Client: The target is the CheY chemotaxis protein, or a CheY-like receiver domain, from Thermoflavifilum.

Target sequence: MNAIAKYHLIMIVDDNYIDRYVAESCLKKLQVCEQVVSVESGQEALQYLQSHESSPESVPDIILLDIRMPGMDGFEFLDAFSKLSASIREHCEIVMLSSTIDPYDLDRIKQHEIVKRFLSKPFSKDAALSL

Starting minibinder: SIMEIIKYKKQLKELRKFFLYKAKNTKNPYLKYSTTYMHETIQDELKIEDAEELRELVKRYKKLKSLVDQ

Co-folded model of the target and the binder:
Amino acid sequence: MNAIAKYHLIMIVDDNYIDRYVAESCLKKLQVCEQVVSVESGQEALQYLQSHESSPESVPDIILLDIRMPGMDGFEFLDAFSKLSASIREHCEIVMLSSTIDPYDLDRIKQHEIVKRFLSKPFSKDAALSL
Amino acid sequence: SIMEIIKYKKQLKELRKFFLYKAKNTKNPYLKYSTTYMHETIQDELKIEDAEELRELVKRYKKLKSLVDQ
């Protein structure tokens, strides 16, 4: 029995273990992607992307990016991401996640053209299927 | 082994009950959704017949239980 996943690799960037579990479990259960990579911080995400920029199969198709993280928050990650190589920036689609729908955050997100969507937490079946 | 599978499924069933209890008794909407999701997901995972896989699930849900209890 083979399912055809829409994406090869989705990365989850979130400091909260429960939130990573829910997103990862949901994506796998619905077979949205073949593989999931989850990291606990924006710094770890950047390190992953930089170390794999010459390995196309290891570059995520989608990055699910938490806005509120200690250290490097989601917006600071976006700034650093914008400085990565074109092969990464043009391949990865950024989808931002937040616990709350804050108009201020929405306005900031609109200023980052690389961000495709903004979704609310908790990560849901509908959100997974919308990717 | 079959004995290990029975053991781990019993532990998953107890964890499933805990997550349902938490979902019914929490006022935090985030926690309510998350623990409801865990309760439902374990139901599907009880169909697994691999002892190693079940053991890893038990380990994962025990960690989730400890985080939810905080």

Consultant: All the structures and binding effects discussed here are computed predictions, not experimental measurements.

Client: Binder Y61, on helix 3, packs against target Y21 and hydrogen-bonds to it. How does the Y61S variant compare with the starting design in affinity?

Consultant: Its predicted affinity falls short, and the binder can no longer be placed on the target with confidence. Serine keeps a hydroxyl but is probably too short to replace either the hydrogen bond or the ring contact. The starting design remains our baseline.

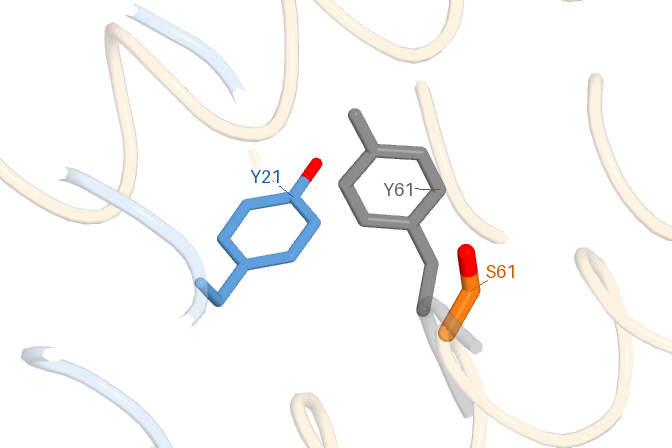
Y61S is shown beside target Y21, with the old side chain in gray, the new one in orange and the target in blue. In every panel, a dashed line is a polar contact in that particular model; the text counts only contacts that most of the models share.

Client: Binder V68, on helix 3, only grazes target I18. Does V68F improve binding?

Consultant: No, it is a predicted regression, with no reliable bound arrangement. There may be too little room for a phenyl ring here, though there are no dependable contacts to confirm that.

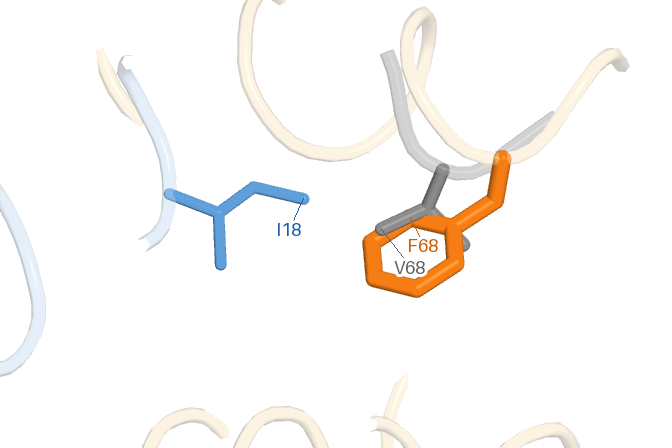
V68F is shown with target I18.

Client: Binder M38, on helix 2, rests against target Y21. Is binding impaired by M38E?

Consultant: Yes, predicted binding is impaired, and the binder's placement becomes uncertain. A likely reason is the cost of stripping water from a carboxylate where a nonpolar side chain lay against an aromatic ring.

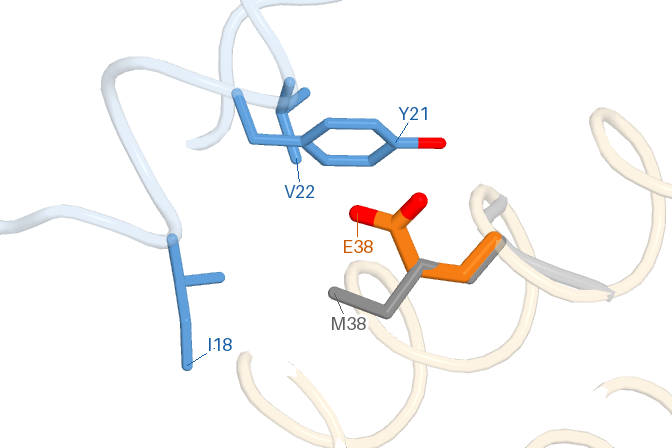
M38E is overlaid on the baseline's pose, with target I18, Y21 and V22.

Client: Binder L64, on helix 3, contacts target Y17, I18 and Y21. Does the L64Q variant bind less well than the baseline?

Consultant: Yes, it is expected to bind less well, and no convincing complex emerges. Those three target residues form a largely hydrophobic patch, which presumably suits leucine better than a polar amide.

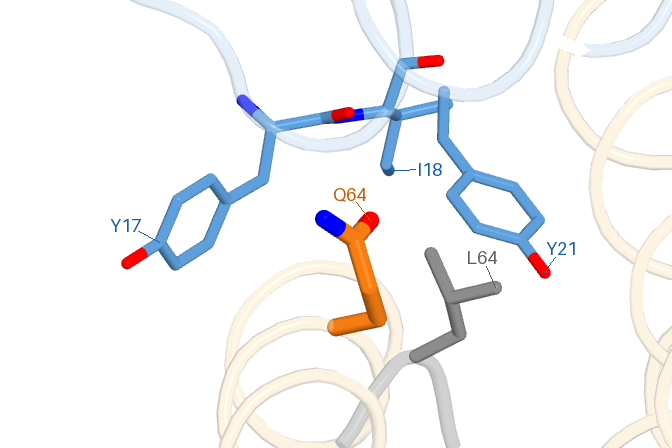
L64Q is shown with target Y17, I18 and Y21.

Client: Binder K63, on helix 3, lies against target Y17. Is K63R predicted to strengthen or weaken binding?

Consultant: Neither; predicted binding stays about the same, so the baseline keeps lysine. Arginine still contacts target Y17, although its positive charge sits near that of target R20. Either long, flexible side chain seems able to lie along the ring.

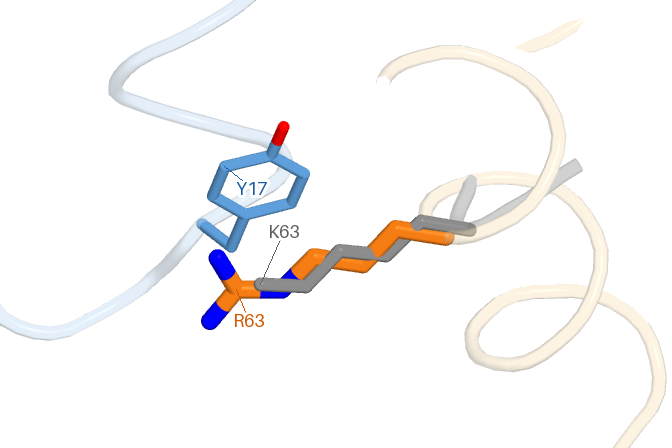
K63R is shown with target Y17.

Client: Binder T41, on helix 2, makes only glancing contact with target Y21, S25 and K29. Will T41D let the binder engage the target more strongly?

Consultant: Yes, more strongly, according to the prediction. Aspartate hydrogen-bonds to target Y21 and S25 and forms a salt bridge with K29. Two hydroxyls and a positive charge suit a carboxylate, which probably explains the gain. Nearby, binder Y30 picks up target I18, while binder Y37 loses its packing against target Y21 and its hydrogen bonds to S25 and the C26 backbone. T41D joins the baseline.

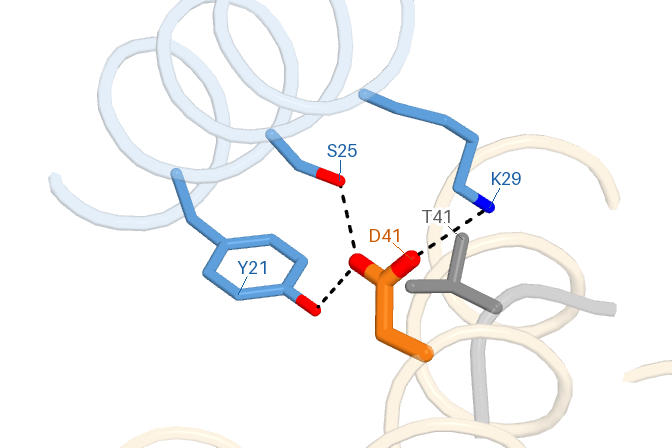
T41D is shown with target Y21, S25 and K29.

Client: In this baseline, binder M38 still leans on target Y21. I would like to know how the M38A variant compares in affinity.

Consultant: It is predicted to fall short. Alanine still touches target Y21, but binder Y33 loses a hydrogen bond to the backbone of target F123. Binder Y30, Y33 and Y37 gain contacts with target D19, S124 and V22, respectively, apparently without compensating. A lone methyl group probably fills this space too poorly.

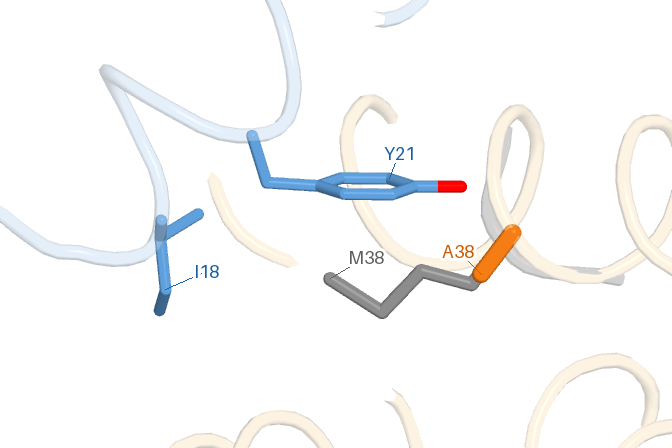
M38A is shown with target I18 and Y21.

Client: Does L64Y, replacing the binder leucine that sits against target Y17, I18 and Y21, represent an improvement?

Consultant: No, it is a large predicted regression, leaving no trustworthy picture of the complex. Tyrosine is likely too bulky and rigid for the site. Taken with L64Q, this suggests that both size and nonpolar character matter here.

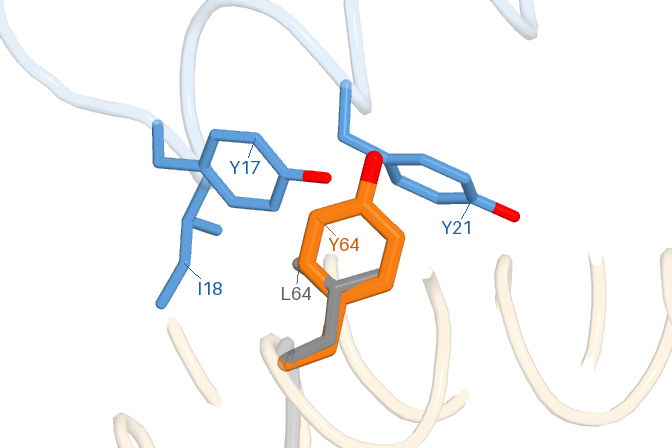
L64Y is overlaid on the baseline's pose, with target Y17, I18 and Y21.

Client: Binder Y37, on helix 2, now packs against target C26. Is binding impaired by Y37S?

Consultant: No, modelled binding is preserved, even though serine merely brushes target Y21 and K29. The tyrosine ring seems to add little net benefit in this baseline. With no gain, the mutation is not carried forward.

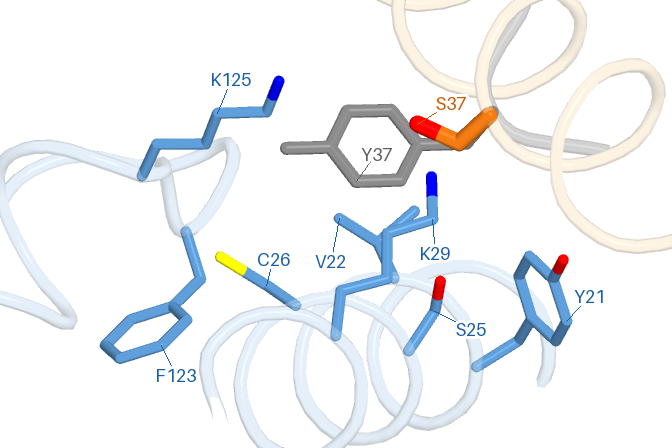
Y37S is shown with target Y21, V22, S25, C26, K29, F123 and K125.

Client: M38W puts tryptophan where the binder's methionine meets target Y21. Does this variant bind less well than the baseline?

Consultant: Yes, far less well in the prediction, and its position on the target is unresolved. The broad, rigid indole probably cannot fit a space that accommodates a slender methionine.

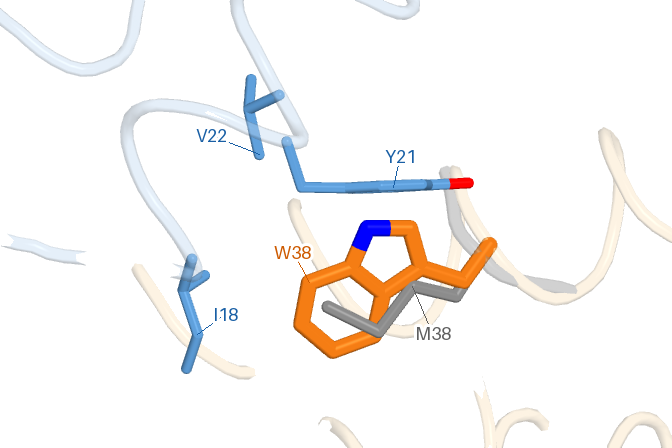
M38W is overlaid on the baseline's pose, with target I18, Y21 and V22.

Client: Y61P removes the binder tyrosine that packs against and hydrogen-bonds to target Y21. Is it predicted to strengthen or weaken binding?

Consultant: It is predicted to weaken binding greatly, with no credible docking. Like serine, proline gives up the aromatic ring. It also lacks the backbone NH used in helical hydrogen bonding, so distortion of helix 3 may explain the heavier loss.

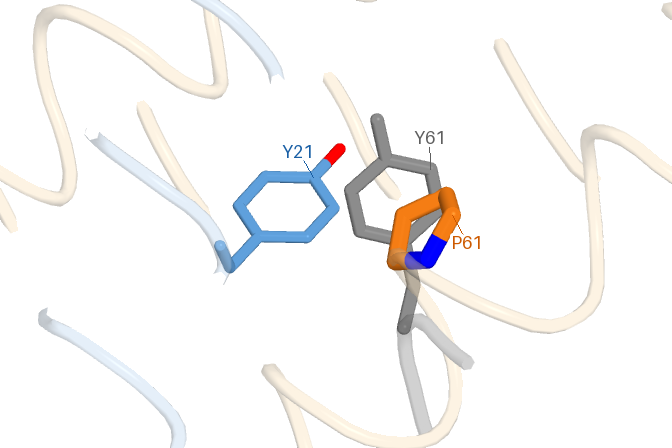
Y61P is shown with target Y21.

Client: Binder S34, on helix 2, scarcely reaches target I18 and V22. Will S34V let the binder engage more strongly?

Consultant: Yes, stronger binding is expected. Valine packs against both target residues, so the likely benefit comes from covering two nonpolar side chains with hydrocarbon in place of a small polar group. Binder Y37 also regains its contact with target Y21 and its hydrogen bond to the C26 backbone, while binder Y30 trades target I18 for D19. The baseline becomes S34V+T41D.

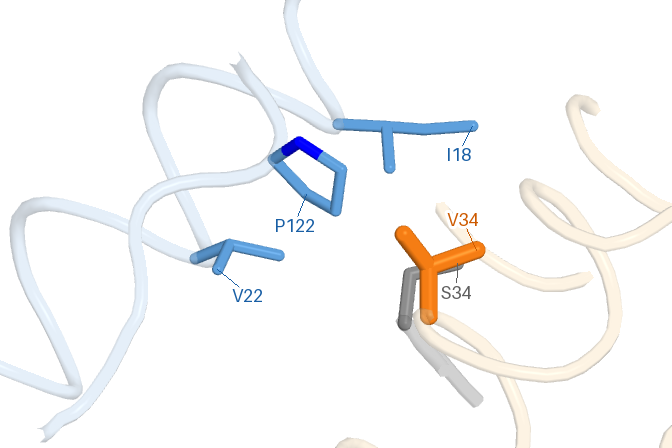
S34V is shown with target I18, V22 and P122.

Client: So binder Y37 now touches target Y21 and C26 and hydrogen-bonds to the latter's backbone. How does Y37L compare with this baseline in affinity?

Consultant: It is predicted to outperform it. Leucine gives up the hydrogen bond and settles against target Y21, V22 and S25. Binder Y33 gains contact with target V22, and binder Y30 loses target D19. A smaller aliphatic side chain may suit this spot better than tyrosine, one helical turn from binder V34. Y37L is carried forward.

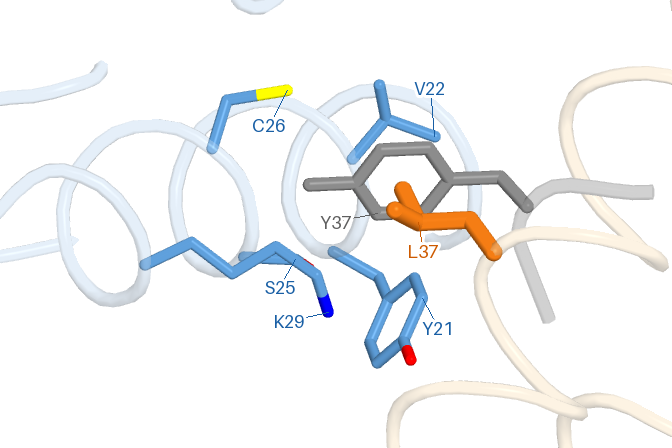
Y37L is shown with target Y21, V22, S25, C26 and K29.

Client: L37V shortens that binder leucine lying against target Y21, V22 and S25. Is this an improvement?

Consultant: No; computed binding is neither better nor worse, and leucine stays. Valine only skims target Y21, S25 and K29, so the contacts do not explain why it does as well. That cautions against crediting leucine's gain to its closer packing alone.

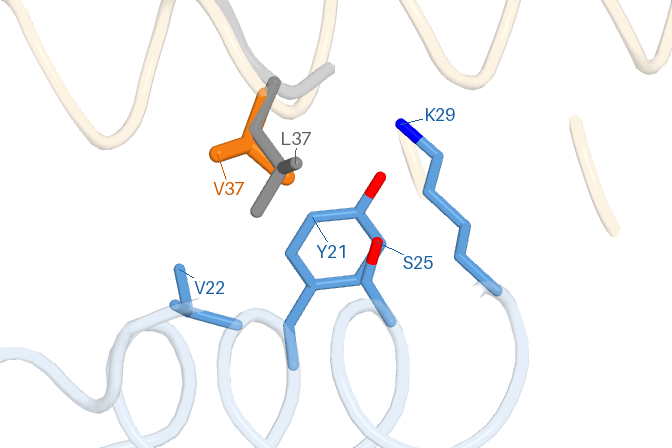
L37V is shown with target Y21, V22, S25 and K29.

Client: Binder E45, on helix 2, has marginal contact with target K28. Is binding impaired by E45A?

Consultant: No, it is predicted to be preserved. Alanine makes no consistent contact with the target, which suggests that the glutamate contributes little despite the opposite charge nearby. The baseline is unchanged.

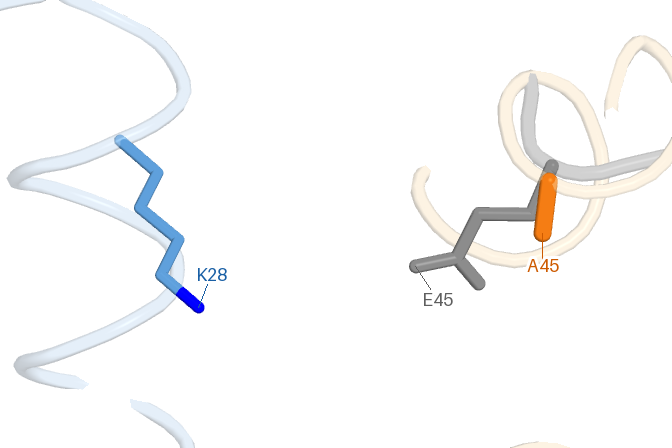
E45A is shown with target K28.

Client: Binder L67, on helix 3, rests on target Y17 and I18. Does the L67F variant bind less well than the baseline?

Consultant: Yes, less well, as modelled. Phenylalanine touches the same two target residues, so the contacts offer no clear explanation. Its flat ring may simply match the surface less closely than leucine does.

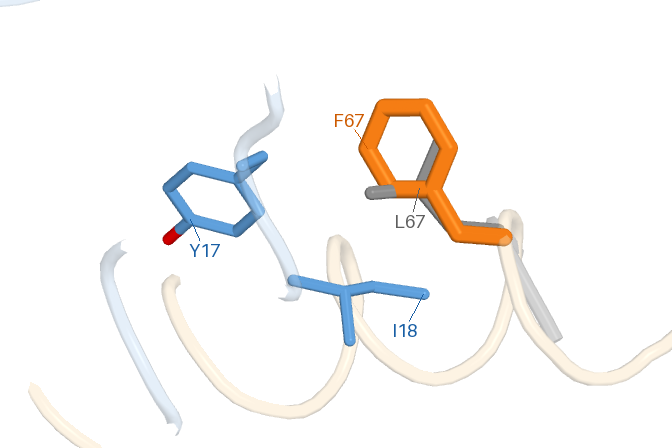
L67F is shown with target Y17 and I18.

Client: K63W replaces the binder lysine lying along target Y17. Is it predicted to strengthen or weaken binding?

Consultant: It is predicted to weaken it. Tryptophan keeps the contact with target Y17, and a salt bridge appears between binder E40 and target K29, but binder L64 loses touch with target I18. Since arginine is tolerated here, the wide, stiff ring may be disturbing the neighboring packing.

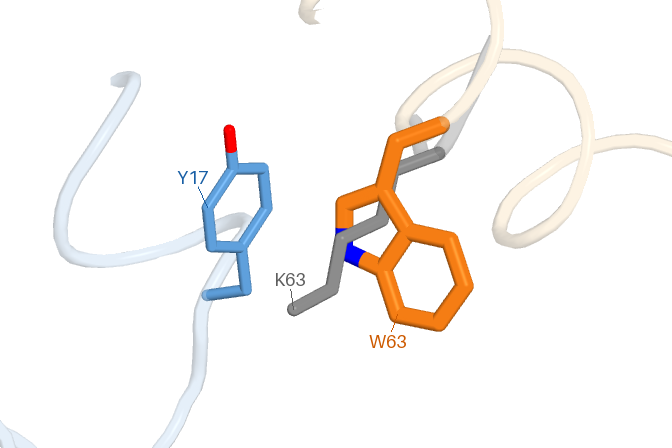
K63W is shown with target Y17.

Client: Will M38I, at the binder methionine that contacts target Y21, let the binder engage more strongly?

Consultant: No, it is expected to bind about as strongly, so methionine stays. Isoleucine still packs against target Y21, while binder L37 loses that contact and binder E40 gains a salt bridge with target K29. Alongside the glutamate, alanine and tryptophan variants, this points to a need for a medium-sized hydrophobic side chain.

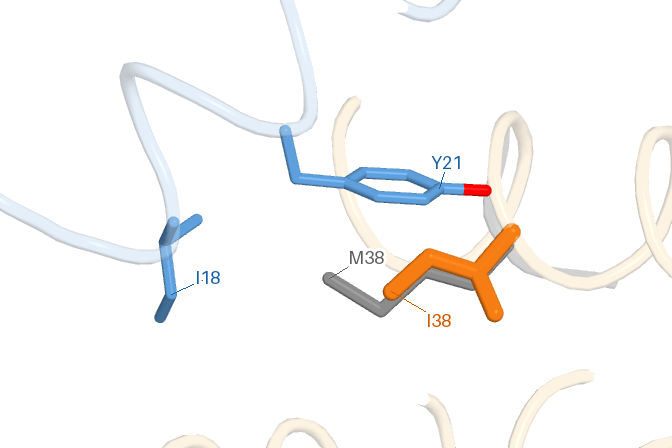
M38I is shown with target I18 and Y21.

Client: Which design is best overall?

Consultant: It is S34V+Y37L+T41D, which is predicted to bind far better than the starting design and has a confidently modelled interface.

Final sequence: SIMEIIKYKKQLKELRKFFLYKAKNTKNPYLKYVTTLMHEDIQDELKIEDAEELRELVKRYKKLKSLVDQ

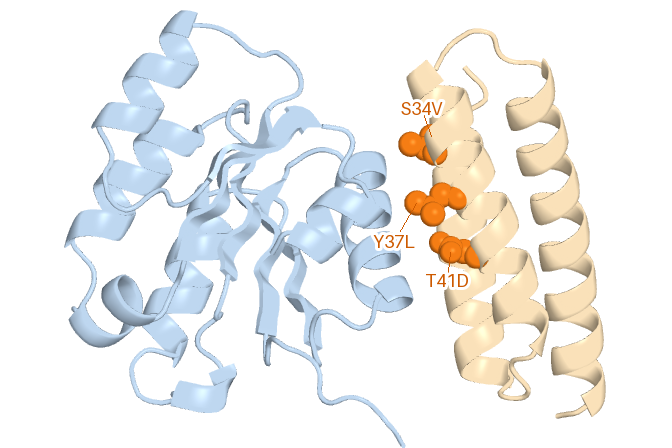
The whole final complex is shown with the target in pale blue, the binder in pale orange and the side chains of S34V+Y37L+T41D as orange spheres.

Client: What does this target want from a binder?

Consultant: The predictions favor closely fitted nonpolar side chains over target Y17, I18, Y21 and V22. On binder helix 2, that means valine at 34, leucine or valine at 37, and methionine or isoleucine at 38. On helix 3, they favor leucines at 64 and 67, with lysine or arginine at 63 lying along target Y17.

They also favor polar groups with well-placed partners: binder D41 meets target Y21, S25 and K29, and binder Y61 offers target Y21 both a ring and a hydrogen bond. Binder Y30 and Y33 extend the interface to the target loop around P122, and binder R60 touches target Y21, but no variant tests those three. Binder E45 appears dispensable.

The predictions argue against large aromatic replacements at binder positions 38, 63, 64, 67 and 68, against glutamate or alanine at 38, against glutamine at 64, and against serine or especially proline at 61. They reward matching each side chain's size and chemistry to the surface it faces, including at positions that begin with only slight contact.